Client: The target is a MADS-box protein from Desmophyllum pertusum, possibly just one domain of it.

Target sequence: MRKQRNKMAEEAKNIRQTAKGRFTRKRNELIKSIEISGIEIIESNYTSLVEAWSIVESKHDLYTMYLEDEEIEVADEWITNLQDLFAEAKKLKITYVNNITAIEAKERAEAEHRELQKREREQIQRMIDQSLIK

Starting nanobody sequence: EVQLVESGGGLVQAGGSLRLSCVASGIDIEKSFLAWYRQPPGNERDWVATIFNDVAIRADSVKGRFTVSRDNAKNTLYLQMNSLEPEDTATYYCWDQKGKIWGQGTLVTVSS

This is the structural model for those sequences.
């Protein structure tokens, strides 16, 4: 193994580790925002996480350019583990946001139905009040 | 009123396994965002794992070793800890994120 290739591999690995650190922080920020922040903040945190993940992928690809055949399996395990962590966060965010959106839509539909019934009742009462028969 | 009670901590050898329980009252854990945190001696509380609506997520440091689950019939949250390391030594807490309620904690000591 050439000393120059080893030095470049070490530098690329350090840069990849920095990208992983940022990804981990963004993932934690997203998780902390669920149930206590609004959907807009949660989606913004998720966007930041996606950006951090793309940087991890990019720096991982760069690092693998310096690897020997016997090193590739360990590198694949590394990125697969992080991809699973990203997938877990994505699934949690989608599940939570879908749940809240469905609840809000149901509440809105019920409120509209009650308002329609109220208007119908008021209209009937006005017709009764305007009835001169009787 | 919400109450969380952890149990299952103890002394275990490195490489061993332990299962923690968190029994909840005053909330329905099926519809709750519940988490495990741990506080190593002399350090801050660190997030470990969370479960919401059957979706589980774990901290990077415990992926592949710890699994969070729940039993809705017993209103109980679990943390299965495998391949324990001395660095896992901490007091483990159950956390209700919406209610901001902690349990009392259960001590896990992993000896080398």

Consultant: Every structure and every change in binding discussed here is a prediction, not a measurement.

Client: With residues numbered sequentially along each chain, the first candidate is K98R, in the nanobody's CDR3. How does it fare?

Consultant: It comes out ahead in the prediction and becomes the working design. K98 only grazes the target's E35, and R98, also positively charged, only grazes the target's I103. Elsewhere, the binder's framework residue D60 gains a hydrogen bond to the target's T24. Such marginal contacts at the mutated site don't clearly explain the improvement.

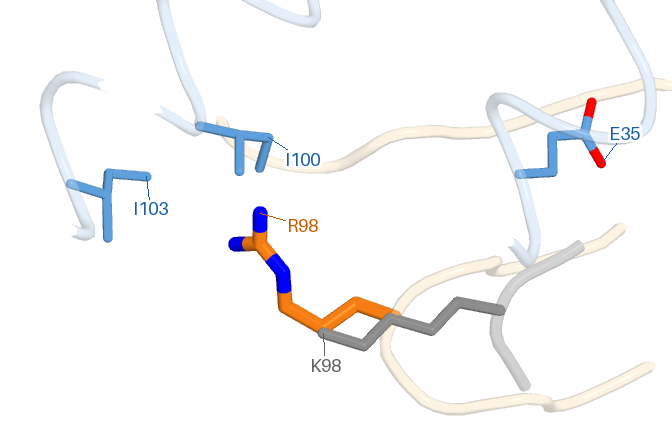
K98R near the target's E35, I100 and I103, with the old side chain in gray, the new one in orange and target residues in blue. Each close-up shows one of several predicted models, with close polar atoms joined by dashes; only those that persist from model to model count as bonds in the text.

Client: What does V55A do in CDR2?

Consultant: Predicted affinity increases, so the mutation is carried forward. Valine rests against K91, L92 and T95 on a target helix, and alanine reaches the same residues with just a methyl group. The binder's neighboring D54 also gains a backbone hydrogen bond to the target's K91. The smaller side chain may let the loop settle closer to the helix.

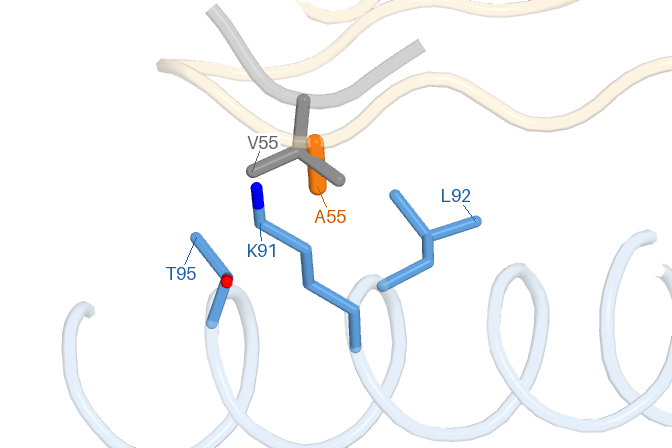
V55A beside the target's K91, L92 and T95.

Client: And K100R, in CDR3?

Consultant: It ranks about the same, and the working design keeps K100. Neither lysine nor arginine makes lasting contact with the target here. Other contacts shuffle: the binder's F33 trades the target's E35 for Y96, while the binder's Q97 comes to lie against E35 and its R98 loses a salt bridge there. Exchanging positive side chains away from the interface seems to matter little.

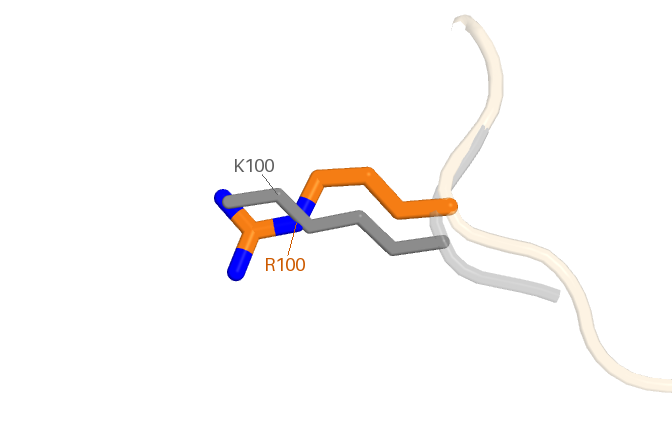
K100R, with no target residue close enough to be drawn.

Client: What happens with R58F, in CDR2?

Consultant: It falls far behind in the prediction and is dropped. R58 makes backbone hydrogen bonds with the target's R27 and E88, plus a salt bridge with E88. With phenylalanine, the model cannot place the binder reliably, so there are no new contacts to read. An uncharged ring cannot form that salt bridge, and its rigid bulk may also fit poorly.

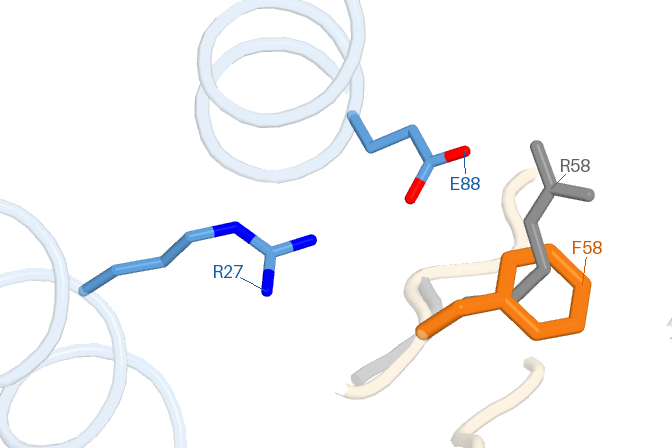
R58F with the target's R27 and E88, the variant laid onto the earlier design's pose.

Client: Suppose F52V and D54N are made together in CDR2.

Consultant: That candidate is much less likely to bind, by the model, and neither mutation is kept. In the working design, F52 lies across the target's T95, Y96 and N99, and D54 has its backbone hydrogen bond to the target's K91. The variant has no dependable pose. Valine may be too short to cover that patch, and asparagine removes a negative charge near a lysine, but the two effects cannot be separated.

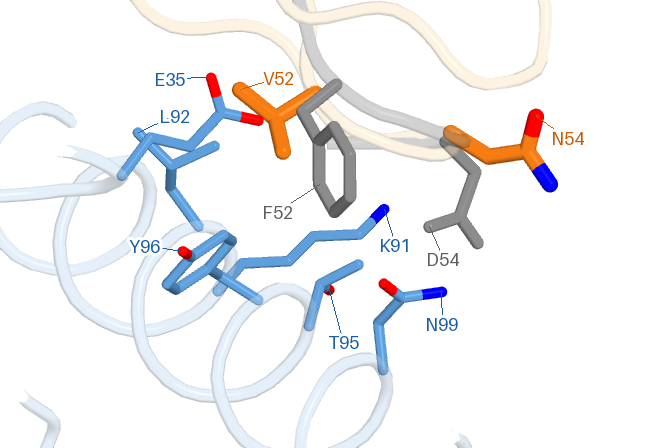
F52V and D54N with the target's E35, K91, L92, T95, Y96 and N99, the variant laid onto the earlier design's pose.

Client: How about I57A, also in CDR2?

Consultant: Predicted affinity increases sharply, and this becomes the working design. I57 is lodged among the target's R27, I31, E88, A89 and L92, whereas alanine touches only E88. Meanwhile, other binder residues gain contacts: T50 with the target's L92, F33 with Y96 and Q97 with E35. My inference is that isoleucine acts as a wedge, and trimming it lets the surrounding surface seat better. A side chain that touches many residues does not necessarily fit well.

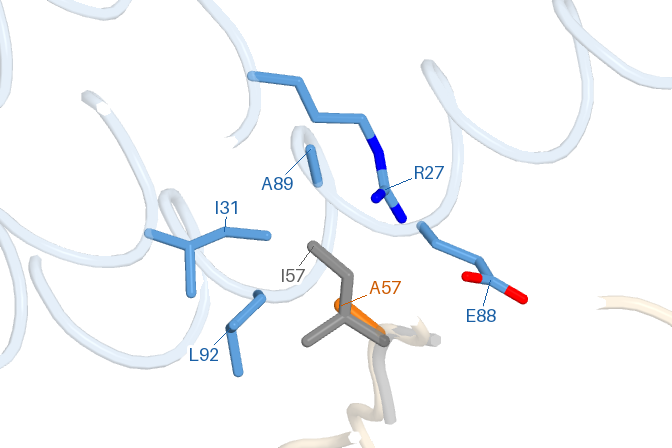
I57A among the target's R27, I31, E88, A89 and L92.

Client: Where does R58L land?

Consultant: It ranks lower, so arginine stays. Leucine retains the backbone hydrogen bonds with the target's R27 and E88 but gives up the salt bridge. The binder's K63 leaves the target's N81 and pairs with E88, and the binder's A57 loses its contact with E88. Since the backbone bonds survive, the arginine side chain probably contributes something of its own, and K63 apparently cannot make up for it.

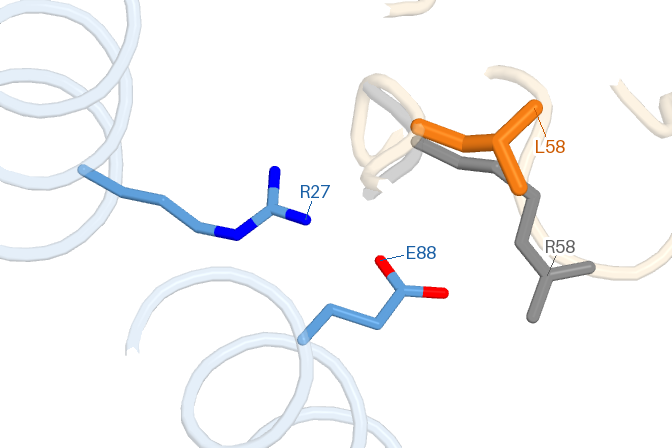
R58L beside the target's R27 and E88.

Client: What about F52I by itself?

Consultant: The prediction is essentially level, and F52 remains. Isoleucine still covers the target's T95 and Y96, exchanging N99 for L92. The binder's F33 picks up N99 while leaving I34, E35 and L92. The binder's A57 now reaches L92, and its W95 hydrogen-bonds to E35. A sizable hydrophobic side chain seems sufficient at position 52, even without an aromatic ring.

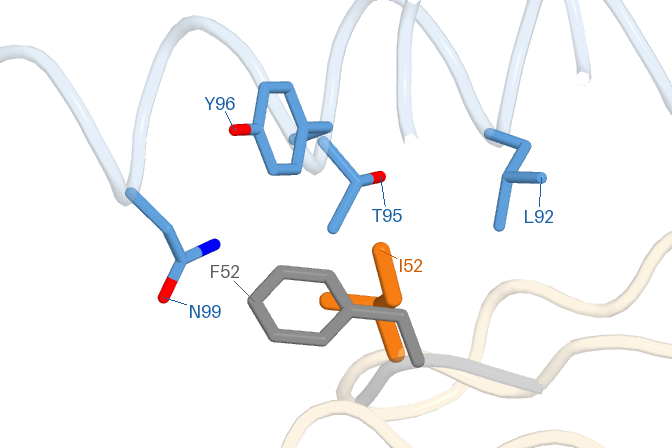
F52I against the target's L92, T95, Y96 and N99.

Client: The next candidate combines F33L in CDR1 with N53G in CDR2. What is the result?

Consultant: It ranks better, and both mutations enter the working design. F33 touches the target's I34, E35, L92 and Y96, while leucine keeps only Y96. N53 leans on the target's T95, while glycine has no persistent contact. Around them, the binder's T50 gains a hydrogen bond to the target's E35, its W95 settles against E35, and its Q97 hydrogen-bonds to Y96. The smaller ring-free leucine may make room for these partners, or glycine may relax the loop, but neither mutation can be credited alone.

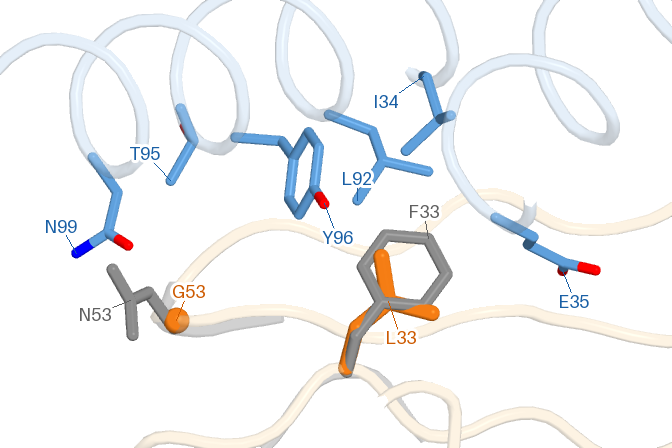
F33L and N53G with the target's I34, E35, L92, T95, Y96 and N99.

Client: How does D54T compare?

Consultant: Predicted affinity is about unchanged, so D54 stays. Threonine makes the same backbone hydrogen bond to the target's K91 as aspartate. That suggests the position of the main chain matters more here than the negative charge.

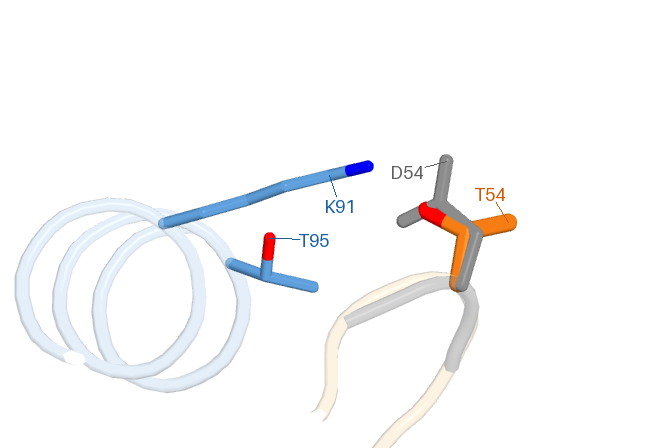
D54T near the target's K91 and T95.

Client: And L33R, in CDR1?

Consultant: It ranks far worse and is set aside. Leucine sits against the target's Y96, whereas arginine leaves the model without a trustworthy pose. The target's E35 might look like a partner for a positive charge, but the site also borders the hydrophobic I34 and L92. A long, charged side chain is probably hard to accommodate where both phenylalanine and leucine fit.

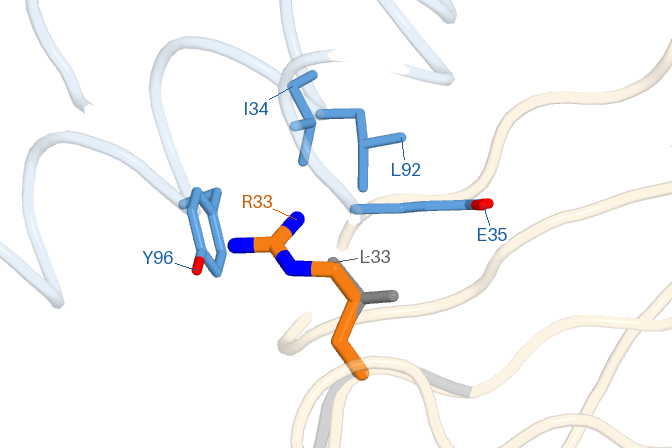
L33R with the target's I34, E35, L92 and Y96, the variant laid onto the earlier design's pose.

Client: What does the model make of A57F?

Consultant: Predicted affinity decreases steeply, and alanine is retained. Where A57 touches only the target's E88, phenylalanine reaches R27, I31, E88, A89 and L92, just as isoleucine does. The binder's T50 gains contact with I31 and its D54 forms a salt bridge with K91, but its A55 slips off T95. Both large residues do much worse than alanine, which supports the idea that bulk here keeps the surfaces from seating well.

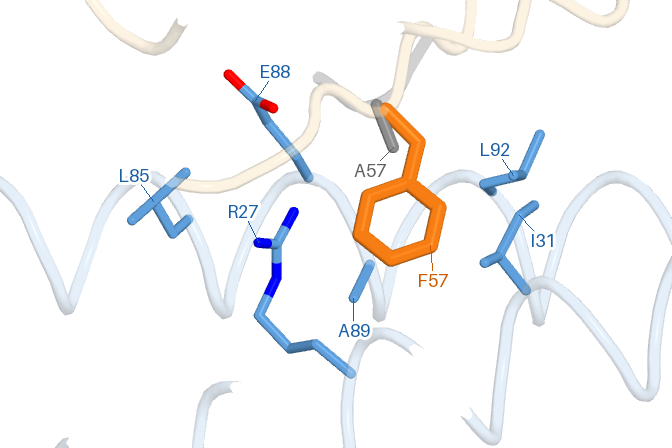
A57F among the target's R27, I31, L85, E88, A89 and L92.

Client: Does A59D, in CDR2, change anything?

Consultant: It comes out roughly even in the prediction and is not adopted. Alanine just brushes the target's R27, and aspartate just brushes R27 and N28. No salt bridge with the arginine appears, so opposite charges that are merely near each other seem to bring little here.

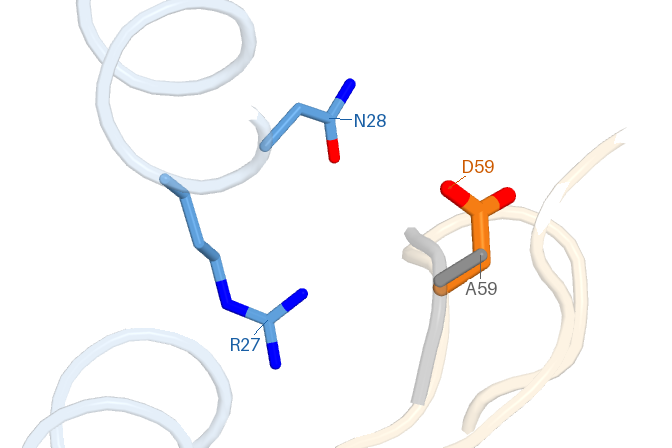
A59D near the target's R27 and N28.

Client: What is the outcome for A55D?

Consultant: By the model, it is far less likely to bind, so A55 stays. Alanine nestles against the target's K91, L92 and T95. Aspartate holds no stable contact, and the binder's D54 loses its backbone hydrogen bond to K91. Pressing a carboxylate against this partly hydrophobic patch would mean stripping away its water, a likely cost that valine and alanine avoid.

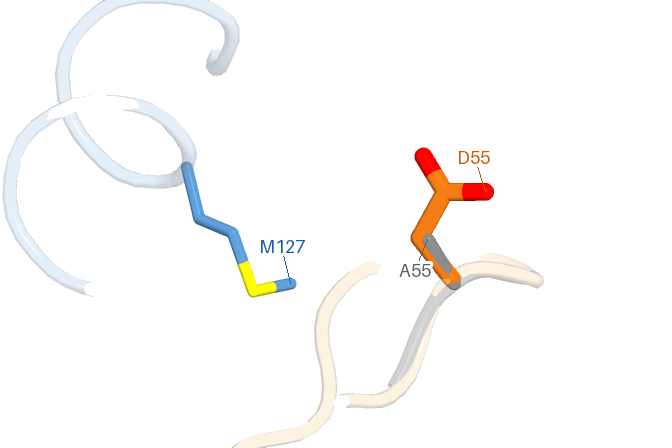
A55D with the target's M127, the old binder laid onto the new pose.

Client: How about R58Y in CDR2 together with W95R in CDR3?

Consultant: The pair ranks much lower and is not carried forward. The binder moves to a different pose. R58's bonds with the target's R27 and E88 give way to a glancing contact between tyrosine and the target's M8. W95's packing on the target's E35 is replaced by a salt bridge from R95 to the target's D69. Losing R58 is a plausible cause, given the other mutations there, but W95R may contribute too.

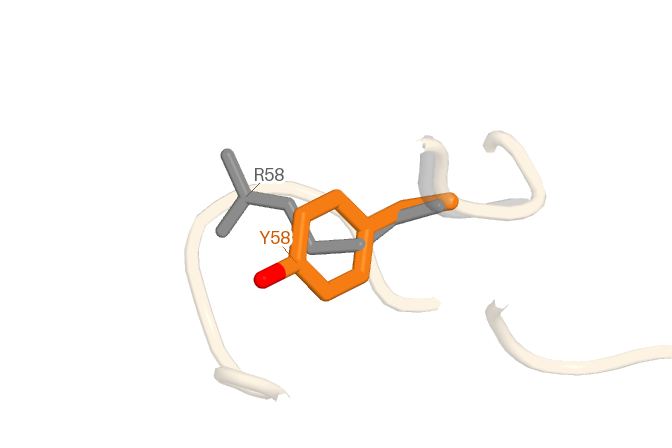
R58Y, with the old binder laid onto the new pose and no target residue close enough to be drawn.

Client: Which design is best overall?

Consultant: The one carrying F33L, N53G, V55A, I57A and K98R. It comes out far ahead of the starting nanobody in the prediction, and its interface is modelled with confidence.

Final sequence: EVQLVESGGGLVQAGGSLRLSCVASGIDIEKSLLAWYRQPPGNERDWVATIFGDAAARADSVKGRFTVSRDNAKNTLYLQMNSLEPEDTATYYCWDQRGKIWGQGTLVTVSS

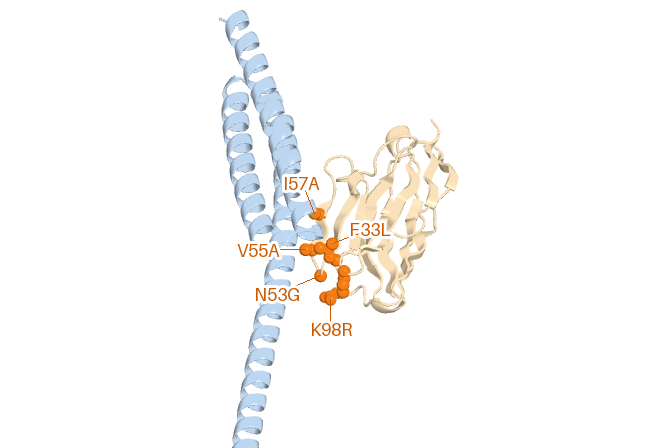
The whole final complex, with the target in pale blue, the binder in pale orange and side chains that differ from the start as orange spheres.

Client: What does this target want from a binder?

Consultant: The predictions favor a close fit to its helices, carried largely by CDR2. Binder position 58 is best as arginine, pairing with the target's E88 while making backbone hydrogen bonds with R27 and E88. Positions 55 and 57 favor alanine, facing the target's K91, L92 and T95, and its E88, respectively. Positions 33 and 52 suit hydrophobic side chains against the target's Y96: leucine at 33, favored together with glycine at 53, and phenylalanine or isoleucine at 52. Position 54 bonds through the backbone to K91 and accepts aspartate or threonine.

Other modelled contacts surround this core, though their individual value is untested. The binder's Y37, T50, W95 and Q97 gather around the target's E35, and its W47 covers I31. Its framework residues D60 and K63 form salt bridges with the target's K20 and D84.

The predictions argue against bulk at binder position 57, aspartate at 55, arginine at 33 and replacing R58. Here they favor small side chains that seem to let their neighbors engage over large ones that simply touch more of the target.